A phenylalanine, lying in a loop next to an aspartate and just ahead of a run of acidic residues, was the most distinctive feature of the site addressed on this target, a DUF7661 domain-containing protein from Oxalobacteraceae. The binder was an antibody Fv, with heavy (HC) and light (LC) chains each numbered sequentially. All structures and binding outcomes described here came from computational prediction, not from measurement.

Target sequence: MPAIKFNVFGRLVQVVHTAEGWRSYYPGADGKRRPASFIIPDFIEEDELVQYLGDLFHESASPGNPEVLRLD

Starting Fv: VH: EVQLQQSGGELAKPGASVKMSCKSSGYDFTEEIIHWAKQAAGAGLEWIGYIMLVIDRIAYNAAFKGKATLAADKSSSTAYMAAAALTSEDSAVYYCARSLTSPLDYWGQGTTLTVSS VL: DVLMTQAPLTLPVSLGDQASISCRSSQAPKSSSGNTLLEWYLQKPGQSPALLIYKVSRRYSGVPDRFSGSGSGTDFTLKISRVEAEDLGVYYCFQHSFNTATFGGGTKLEIK

In silico complex, binder last:
């Protein structure tokens, strides 16, 4: 399944919808992605992911990185 | 092992308020979604709402907006449901249940509320 | 709001019979990403509800394989291939594929 890519207050995040629900990853400098520890409930729809990630990581917002952006 | 321990039964007069609790143990409470449901005597389950701890999101069944208030105390791993302006129609067993990503896999034992005249 | 309608309201059976319980929704409880969070719960007399089936057809851990769920669109079915005494109680379907959720009205499985 193709990953949905986000810039979450300056941090890159990839989200994949699988048969087991949403799975989240941080891309690594070595080109490999690593599982993220945060959970996205299965009922969160794809078009809600920007808002959900924004709510989840709101304390990471800064003047230079004020929002969550979908990149693809 | 996840356990949800609900507070004891309540007897209330019409017009009063009640606050009941649901203590979660055996898992990280901040990652849980706590749902609440009502079951009047002889009736089916009605969904009241949920509180999603990780983002502090609360959602309500429209029928319970203004009647029920959901809250949580993360330090004690306890979710709360309060109900105000009680009538005899609020007499029921109230359940809490939890999910992480999907189903309500653990349920509390229920709290019986009786609203007298 | 999504309405969930169960049929029948009461299902009398003999032990060993096959049982079939219907749940219909007023709109498909399927998100744009394909999530169909449709579940079945059993509430035995004097007990809290317990999860049987989630995501339409997946059995929860410890649930016997005589329970099977199926369905698509707005129509969902729970089947019990051989009813045992421990299966008696009230069955509820439940959808939570959206921000809010809905229980069906329940189906009481009882011995005739």
């Amino acid at each position: 399944m193709p990953a949905i890519k986000f810039n979450v207050f300056g941090r890159l995040v990839q989200v994949v919808h699988t048969a087991e629900g949403w799975r989240s990853y941080y891309p690594g400098a070595d080109g490999k992605r690593r599982p993220a520890s945060f959970i996205i409930p299965d009922f969160i729809e794809e078009d809600e992911l920007v808002q959900y990630l924004g709510d989840l990581f709101h304390e990471s917002a800064s003047p230079g990185n004020p929002e969550v952006l979908r990149l693809d | 092992e996840v356990q949800l321990q609900q507070s004891g039964g309540e007897l209330a007069k019409p017009g009063a308020s009640v606050k009941m609790s649901c203590k979660s143990s055996g898992y990280d409470f901040t990652e849980e979604i706590i749902h609440w449901a009502k079951q009047a005597a002889g009736a089916g389950l009605e969904w009241i709402g949920y509180i999603m701890l990780v983002i502090d999101r609360i959602a309500y069944n429209a029928a319970f907006k203004g009647k029920a208030t959901l809250a949580a105390d993360k330090s004690s791993s306890t979710a709360y449901m309060a109900a105000a302006a009680l009538t005899s129609e609020d007499s029921a067993v109230y359940y809490c249940a939890r999910s992480l990503t999907s189903p309500l896999d653990y349920w509390g034992q229920g709290t019986t509320l009786t609203v007298s005249s | 709001d999504v309405l969930m309608t169960q049929a029948p309201l009461t299902l009398p059976v003999s032990l060993g019979d096959q049982a079939s319980i219907s749940c219909r929704s007023s709109q498909a409880p399927k998100s744009s990403s394909g999530n169909t969070l449709l579940e079945w719960y059993l509430q035995k007399p004097g007990q809290s509800p317990a999860l049987l089936i989630y995501k339409v057809s997946r059995r929860y851990s410890g649930v016997p394989d005589r329970f099977s769920g199926s369905g698509s669109g707005t129509d969902f079915t729970l089947k019990i291939s051989r009813v045992e005494a421990e299966d008696l109680g009230v069955y509820y379907c439940f959808q939570h594929s959206f921000n809010t959720a809905t229980f069906g009205g329940g189906t009481k499985l009882e011995i005739k």

Initially, HC Ile33, Tyr50 and Met52 and LC Leu37 surrounded that phenylalanine, target Phe43. CDR-H2 also reached the target helix bearing Tyr52, Asp55 and Leu56, while CDR-L1 and CDR-L2 met the stretch from His17 to Trp22. Each design was built on, and compared with, the best so far, termed the reference.

The first design combined HC p.Thr101Gln with LC p.Leu37Ile and p.Asn99Phe, and its predicted affinity was lower. In the reference, HC Thr101 made a backbone hydrogen bond to target Asp42, LC Leu37 lay against Asp42 and Phe43, and LC Asn99 grazed Phe43. The variant could not be placed reliably, so crowding around this loop was only a possible cause.

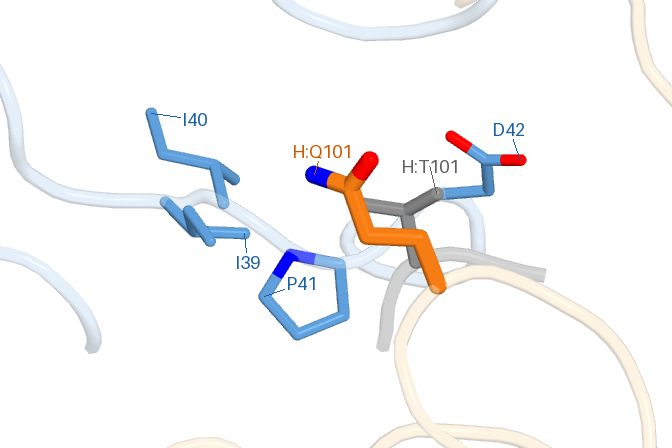
HC p.Thr101Gln beside target Ile39 to Asp42, with the old side chain gray, the new one orange and target residues blue. Throughout, dashed lines are the polar contacts of just the one model drawn; the discussion ignores those that don't recur across predictions.

HC p.Tyr50Ser with LC p.Ser33Glu was expected to reduce affinity sharply. No dependable pose emerged. Serine gave up the HC ring that had rested on target Phe43, and glutamate brought negative charge to an acidic target where LC Ser33 had met His17 and Trp22; either could have been costly.

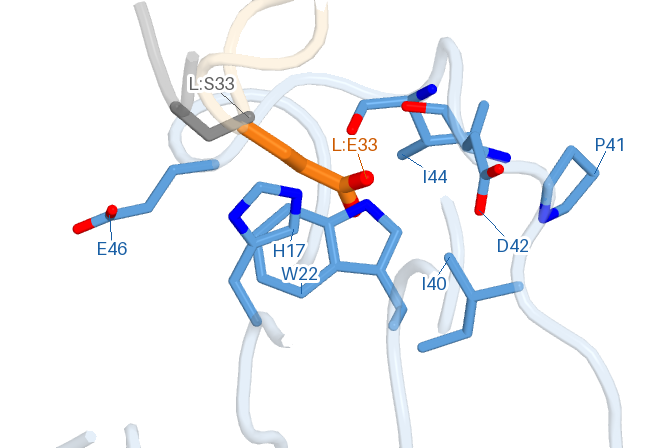
LC p.Ser33Glu, laid onto the reference pose, near target His17, Trp22 and Asp42.

The LC edits p.Lys55Tyr, p.Arg58Phe and p.Ser97Asn were together predicted to impair binding. LC Lys55 and Arg58 had formed salt bridges with target Asp42 and Glu20, respectively, and both had hydrogen-bonded to the Ala19 backbone, whereas LC Ser97 only brushed Phe43. Neutral rings cannot supply that charge pairing, a plausible explanation, although the new arrangement was uncertain.

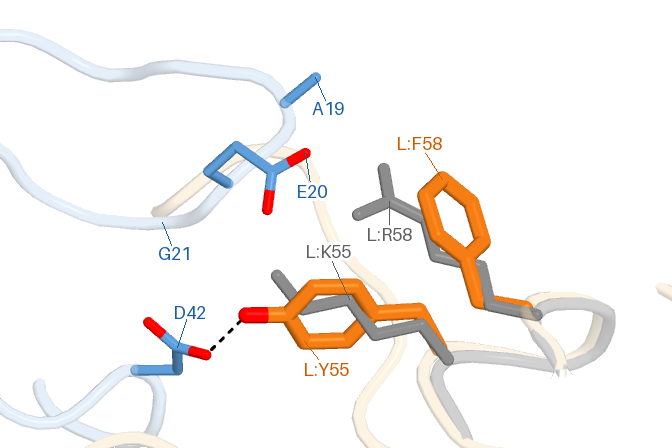
LC p.Lys55Tyr and p.Arg58Phe with target Ala19, Glu20 and Asp42.

HC p.Tyr27Phe and p.Leu100Asn with LC p.Ser33Val left predicted affinity essentially unchanged. HC position 27 stayed clear of the target, and position 100 remained at the fringe of Ile39 and Pro41. LC Val33 kept the packing on target His17 and Trp22 without the backbone hydrogen bond to His17, suggesting that this bond was dispensable.

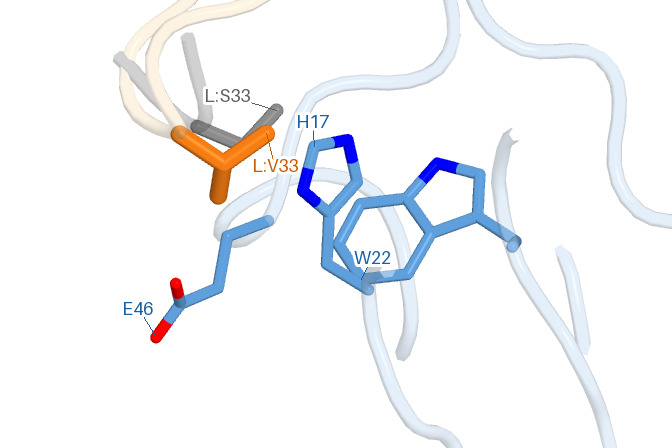
LC p.Ser33Val with target His17, Trp22 and Glu46.

Pairing HC p.Ile55Phe with LC p.Lys55Arg was expected to hurt badly. HC Ile55 had fitted against target Tyr52, Asp55 and Leu56, where a rigid ring might be too bulky. Arginine preserved the charge of LC Lys55 but altered its reach toward Asp42. Without a trustworthy pose, neither explanation could be preferred.

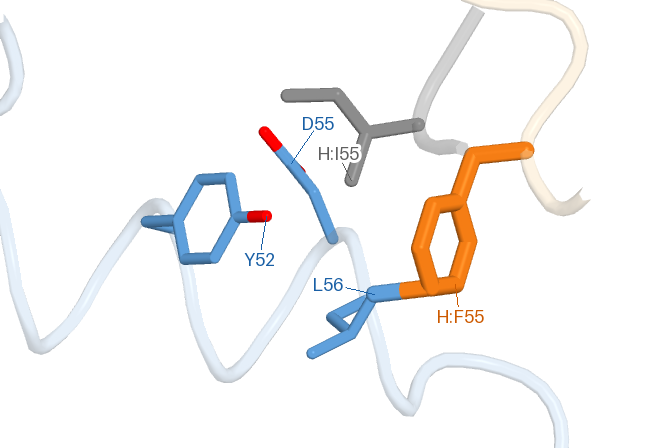
HC p.Ile55Phe with target Tyr52, Asp55 and Leu56.

For HC p.Ile33Val with LC p.Leu37Pro, predicted affinity was much lower. Both original residues had contacted target Phe43, the isoleucine also touching Pro41 and the leucine Asp42. The complex was not modelled with confidence, but shortening both side chains may have uncovered the ring, and proline could have distorted CDR-L1.

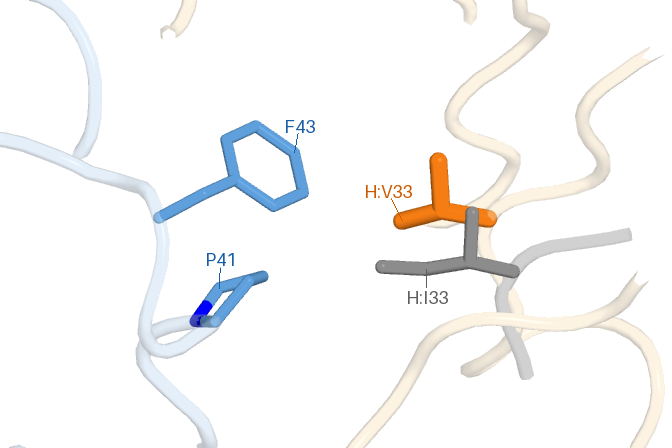
HC p.Ile33Val with target Pro41 and Phe43.

HC p.Tyr27Asn and p.Val54Asp, made alongside LC p.Lys55Asn, were predicted to impair binding severely. HC Tyr27 had made no stable contact. The other edits put a charge where HC Val54 had touched hydrophobic target Leu56 and removed the LC partner of Asp42. Both were plausible liabilities, though no reliable structure resulted.

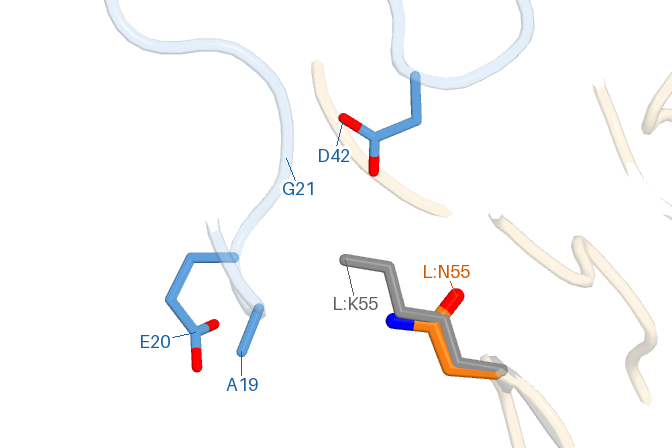
LC p.Lys55Asn, laid onto the reference pose, near target Ala19, Glu20 and Asp42.

With HC p.Val54Ile and LC p.Ser33Gly, no appreciable change in affinity was expected. The longer HC side chain still rested on target Leu56. LC Gly33 retained the backbone hydrogen bond to His17 but lost the packing on His17 and Trp22, so this position appeared to tolerate having no side chain.

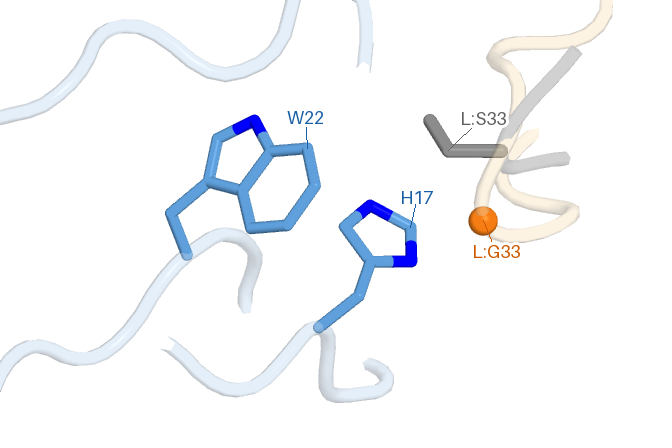
LC p.Ser33Gly with target His17 and Trp22.

LC p.Ser32Gly, p.Arg58Gly and p.Ser97Gly were, as a set, predicted to be roughly neutral. LC position 32 lost its hydrogen bond to target Glu45, position 58 let go of Ala19 and Glu20, and position 97 still skimmed Phe43. HC Thr101 also lost its bond to Asp42, but LC Ser31 and Ser33 formed new ones to that residue, perhaps in compensation. The LC Arg58 salt bridge thus seemed inessential.

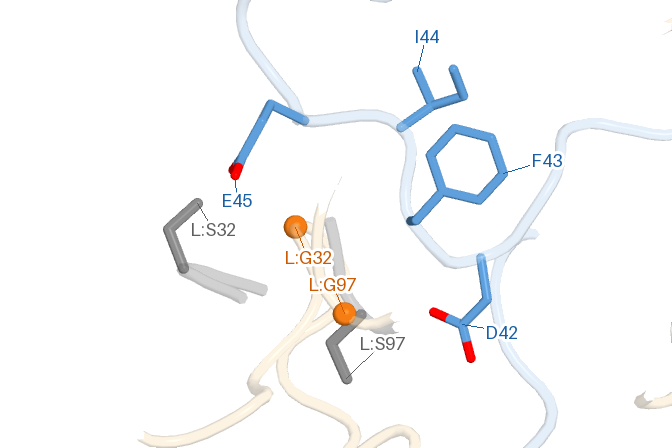
LC p.Ser32Gly and p.Ser97Gly near target Asp42 to Glu45, with the reference binder laid onto the new pose.

Introducing HC p.Thr101Pro with LC p.Ser31Ile and p.Ser32Ile was expected to hurt. The LC serines had both met target Glu45, Ser32 through a hydrogen bond that an isoleucine side chain cannot make. Proline, lacking an amide hydrogen, might have disturbed the HC backbone bond to Asp42. The pose was too uncertain to test either idea.

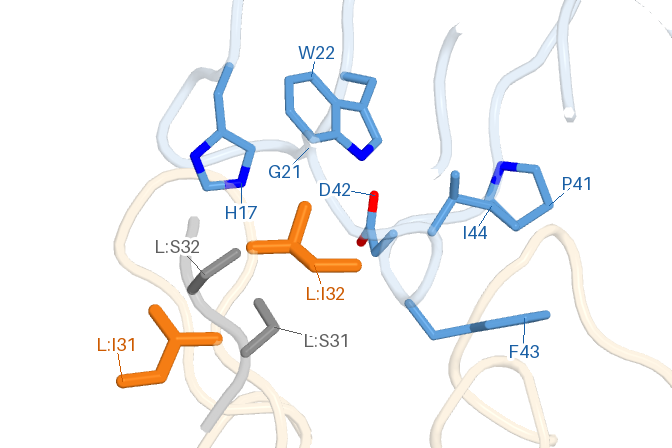
LC p.Ser32Ile and p.Ser31Ile, laid onto the reference pose, near target His17, Trp22, Asp42 and Phe43.

LC p.Ser33Thr with p.Phe98Arg was expected to enhance affinity greatly, and became the reference. LC Thr33 packed on target Gly21 and Trp22, giving up the serine's contacts with His17. Where LC Phe98 had scarcely reached Phe43 and Glu45, arginine lay along Glu45 and formed salt bridges with Asp47 and Glu48. Charge complementarity was an attractive explanation, although the edits were never separated.

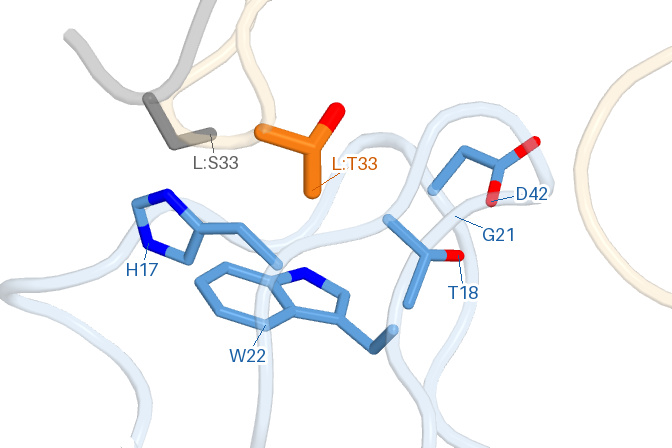
LC p.Ser33Thr with target His17, Gly21 and Trp22.

On this background, HC p.Val54Pro with LC p.Ser97Asn lowered predicted affinity. Proline loosened the contact with target Leu56, and asparagine gained only a glancing one with Phe43. Meanwhile HC Arg57 gained a salt bridge to Glu48, LC Arg98 packed on Glu48 and HC Leu100 on Pro41, so the contacts did not readily explain the decline.

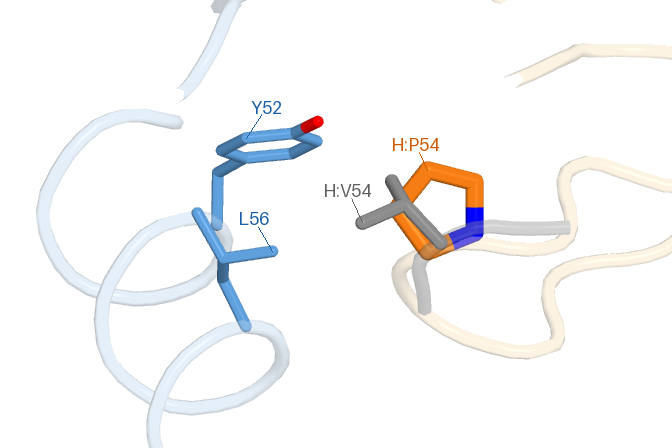
HC p.Val54Pro with target Tyr52 and Leu56.

HC p.Tyr50Phe and LC p.Thr33Ile were jointly expected to reduce affinity. The HC ring stayed on target Phe43, while LC Ile33 kept Trp22 and exchanged Gly21 for His17. Each edit removed a hydroxyl, but the largely preserved packing offered no clear cause.

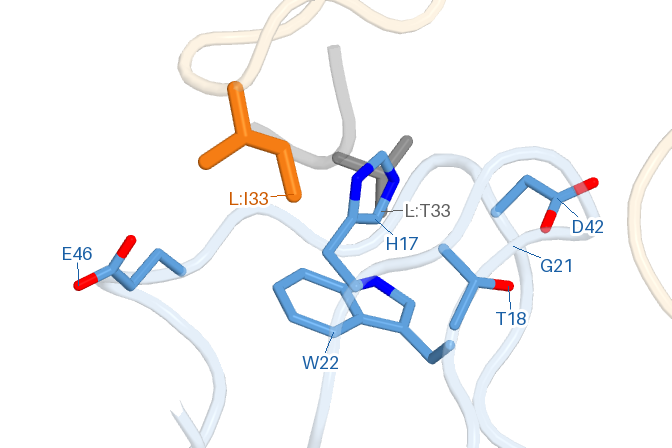
LC p.Thr33Ile with target His17, Gly21 and Trp22.

Predicted affinity was higher with LC p.Ser31Leu and p.Asn35Asp, and both were carried forward. Leucine packed on target Phe43 and Glu45, where serine had hardly touched Asp42 and Glu45. Aspartate traded asparagine's contacts with Thr18 and Ala19 for a hydrogen bond to His17. These gains presumably outweighed its proximity to the like-charged Asp42 and the loss of LC Arg98 packing on Glu45.

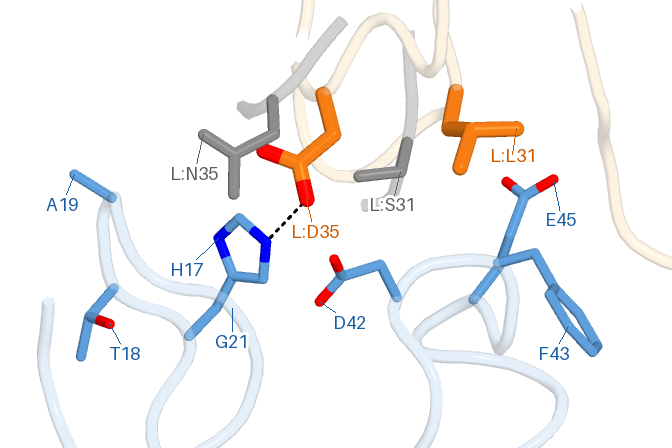
LC p.Asn35Asp and p.Ser31Leu with target His17, Ala19, Asp42, Phe43 and Glu45.

HC p.Val54Pro and p.Leu100Val with LC p.Ser97Asn were predicted to improve binding, giving a new reference. HC Val100 settled on target Ile39, which leucine had only grazed, and LC Arg98 gained Phe43, although HC Met52 left Pro41. HC Pro54 again loosened its hold on Leu56, and LC Asn97 remained peripheral. Since those edits had been unfavorable as a pair, the valine may have made the difference, but CDR-L1 had also changed in between.

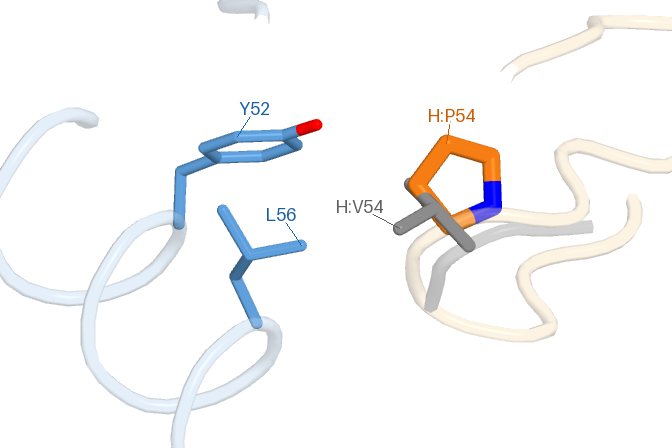
HC p.Val54Pro beside target Tyr52 and Leu56.

HC p.Ile55Met with LC p.Leu31Pro and p.Asp35Trp was expected to reduce affinity substantially. Methionine kept target Tyr52 and Asp55 but lost Leu56, and proline withdrew from Phe43 and Glu45. LC Ser32 lost its backbone bond to Glu45, and LC Arg98 its salt bridge there. Tryptophan spread across His17, Thr18, Gly21, Trp22 and Asp42 and bonded to the Thr18 and Ala19 backbone, yet this broad contact apparently could not offset the losses.

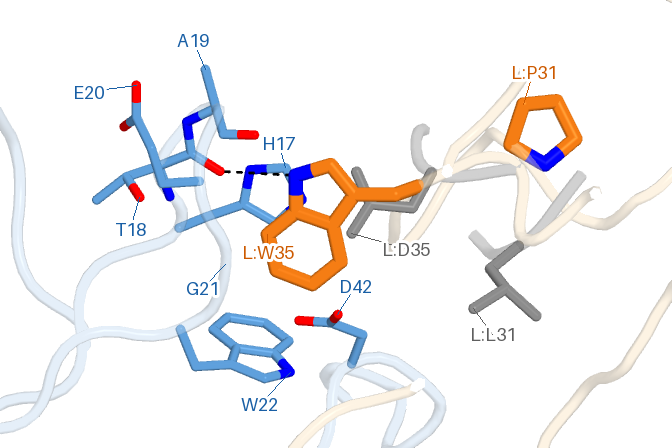
LC p.Asp35Trp and p.Leu31Pro near target His17 to Trp22 and Asp42.

HC p.Ile33Thr, LC p.His96Val and the reversion LC p.Asn97Ser were predicted to impair binding. The smaller, polar threonine no longer held target Pro41 and Phe43, and LC Arg98 also left Phe43, while LC position 97 stayed marginal. New packing of LC Val96 on Phe43 and HC Glu31 on Ile39 seemed insufficient to compensate.

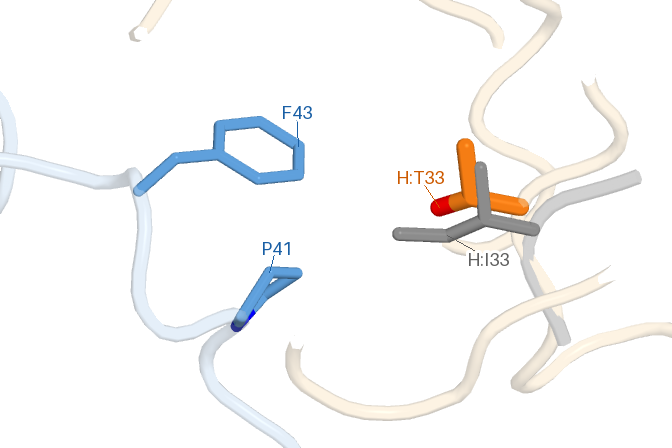
HC p.Ile33Thr with target Pro41 and Phe43.

With HC p.Met52Phe, HC p.Ile55Asn and LC p.Thr33Arg, predicted affinity fell steeply, and no credible pose was obtained. The edits stiffened an HC side chain touching target Phe43, made the HC contact with the helix polar, and put a long, charged LC residue where threonine had met His17 and Trp22. Their contributions could not be separated.

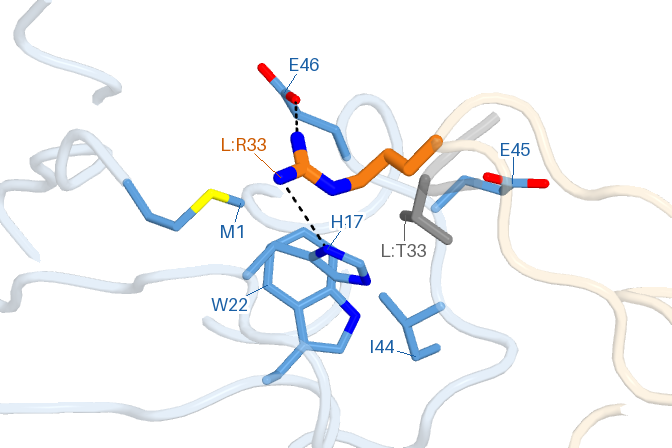
LC p.Thr33Arg with target His17, Trp22, Glu45 and Glu46.

The best design overall therefore carried HC p.Val54Pro and p.Leu100Val with LC p.Ser31Leu, p.Ser33Thr, p.Asn35Asp, p.Ser97Asn and p.Phe98Arg. Its interface was modelled confidently, and its predicted affinity was far above that of the starting Fv.

Final Fv: VH: EVQLQQSGGELAKPGASVKMSCKSSGYDFTEEIIHWAKQAAGAGLEWIGYIMLPIDRIAYNAAFKGKATLAADKSSSTAYMAAAALTSEDSAVYYCARSVTSPLDYWGQGTTLTVSS VL: DVLMTQAPLTLPVSLGDQASISCRSSQAPKLSTGDTLLEWYLQKPGQSPALLIYKVSRRYSGVPDRFSGSGSGTDFTLKISRVEAEDLGVYYCFQHNRNTATFGGGTKLEIK

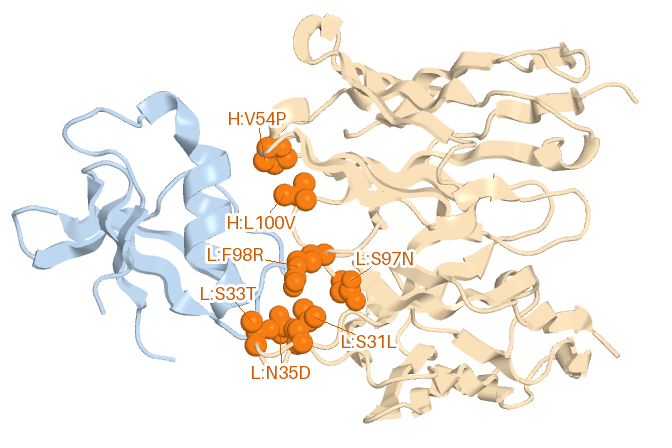
The final complex, with the target pale blue, the binder pale orange and side chains differing from the start as orange spheres.

Although edits were always tested in groups, the predictions favored enclosing target Phe43 with hydrophobic side chains: HC Ile33, Tyr50 and Met52 and LC Leu31 and Leu37. They favored aliphatic residues on either side, with HC Ile55 against the helix and HC Val100 on Ile39. Positive charge suited the acidic surface, with LC Arg98 at Glu45 and Glu48 and LC Lys55 at Asp42, whereas LC Arg58 appeared expendable. Small polar residues served at the edges: HC Thr101 and Ser102 at Asp42, LC Ser32 at Glu45, and LC Thr33 and Asp35 near His17. The predictions argued against shrinking the residues around Phe43, replacing HC Ile55 or LC Lys55, placing large or charged side chains at LC position 33, and introducing proline into CDR-L1.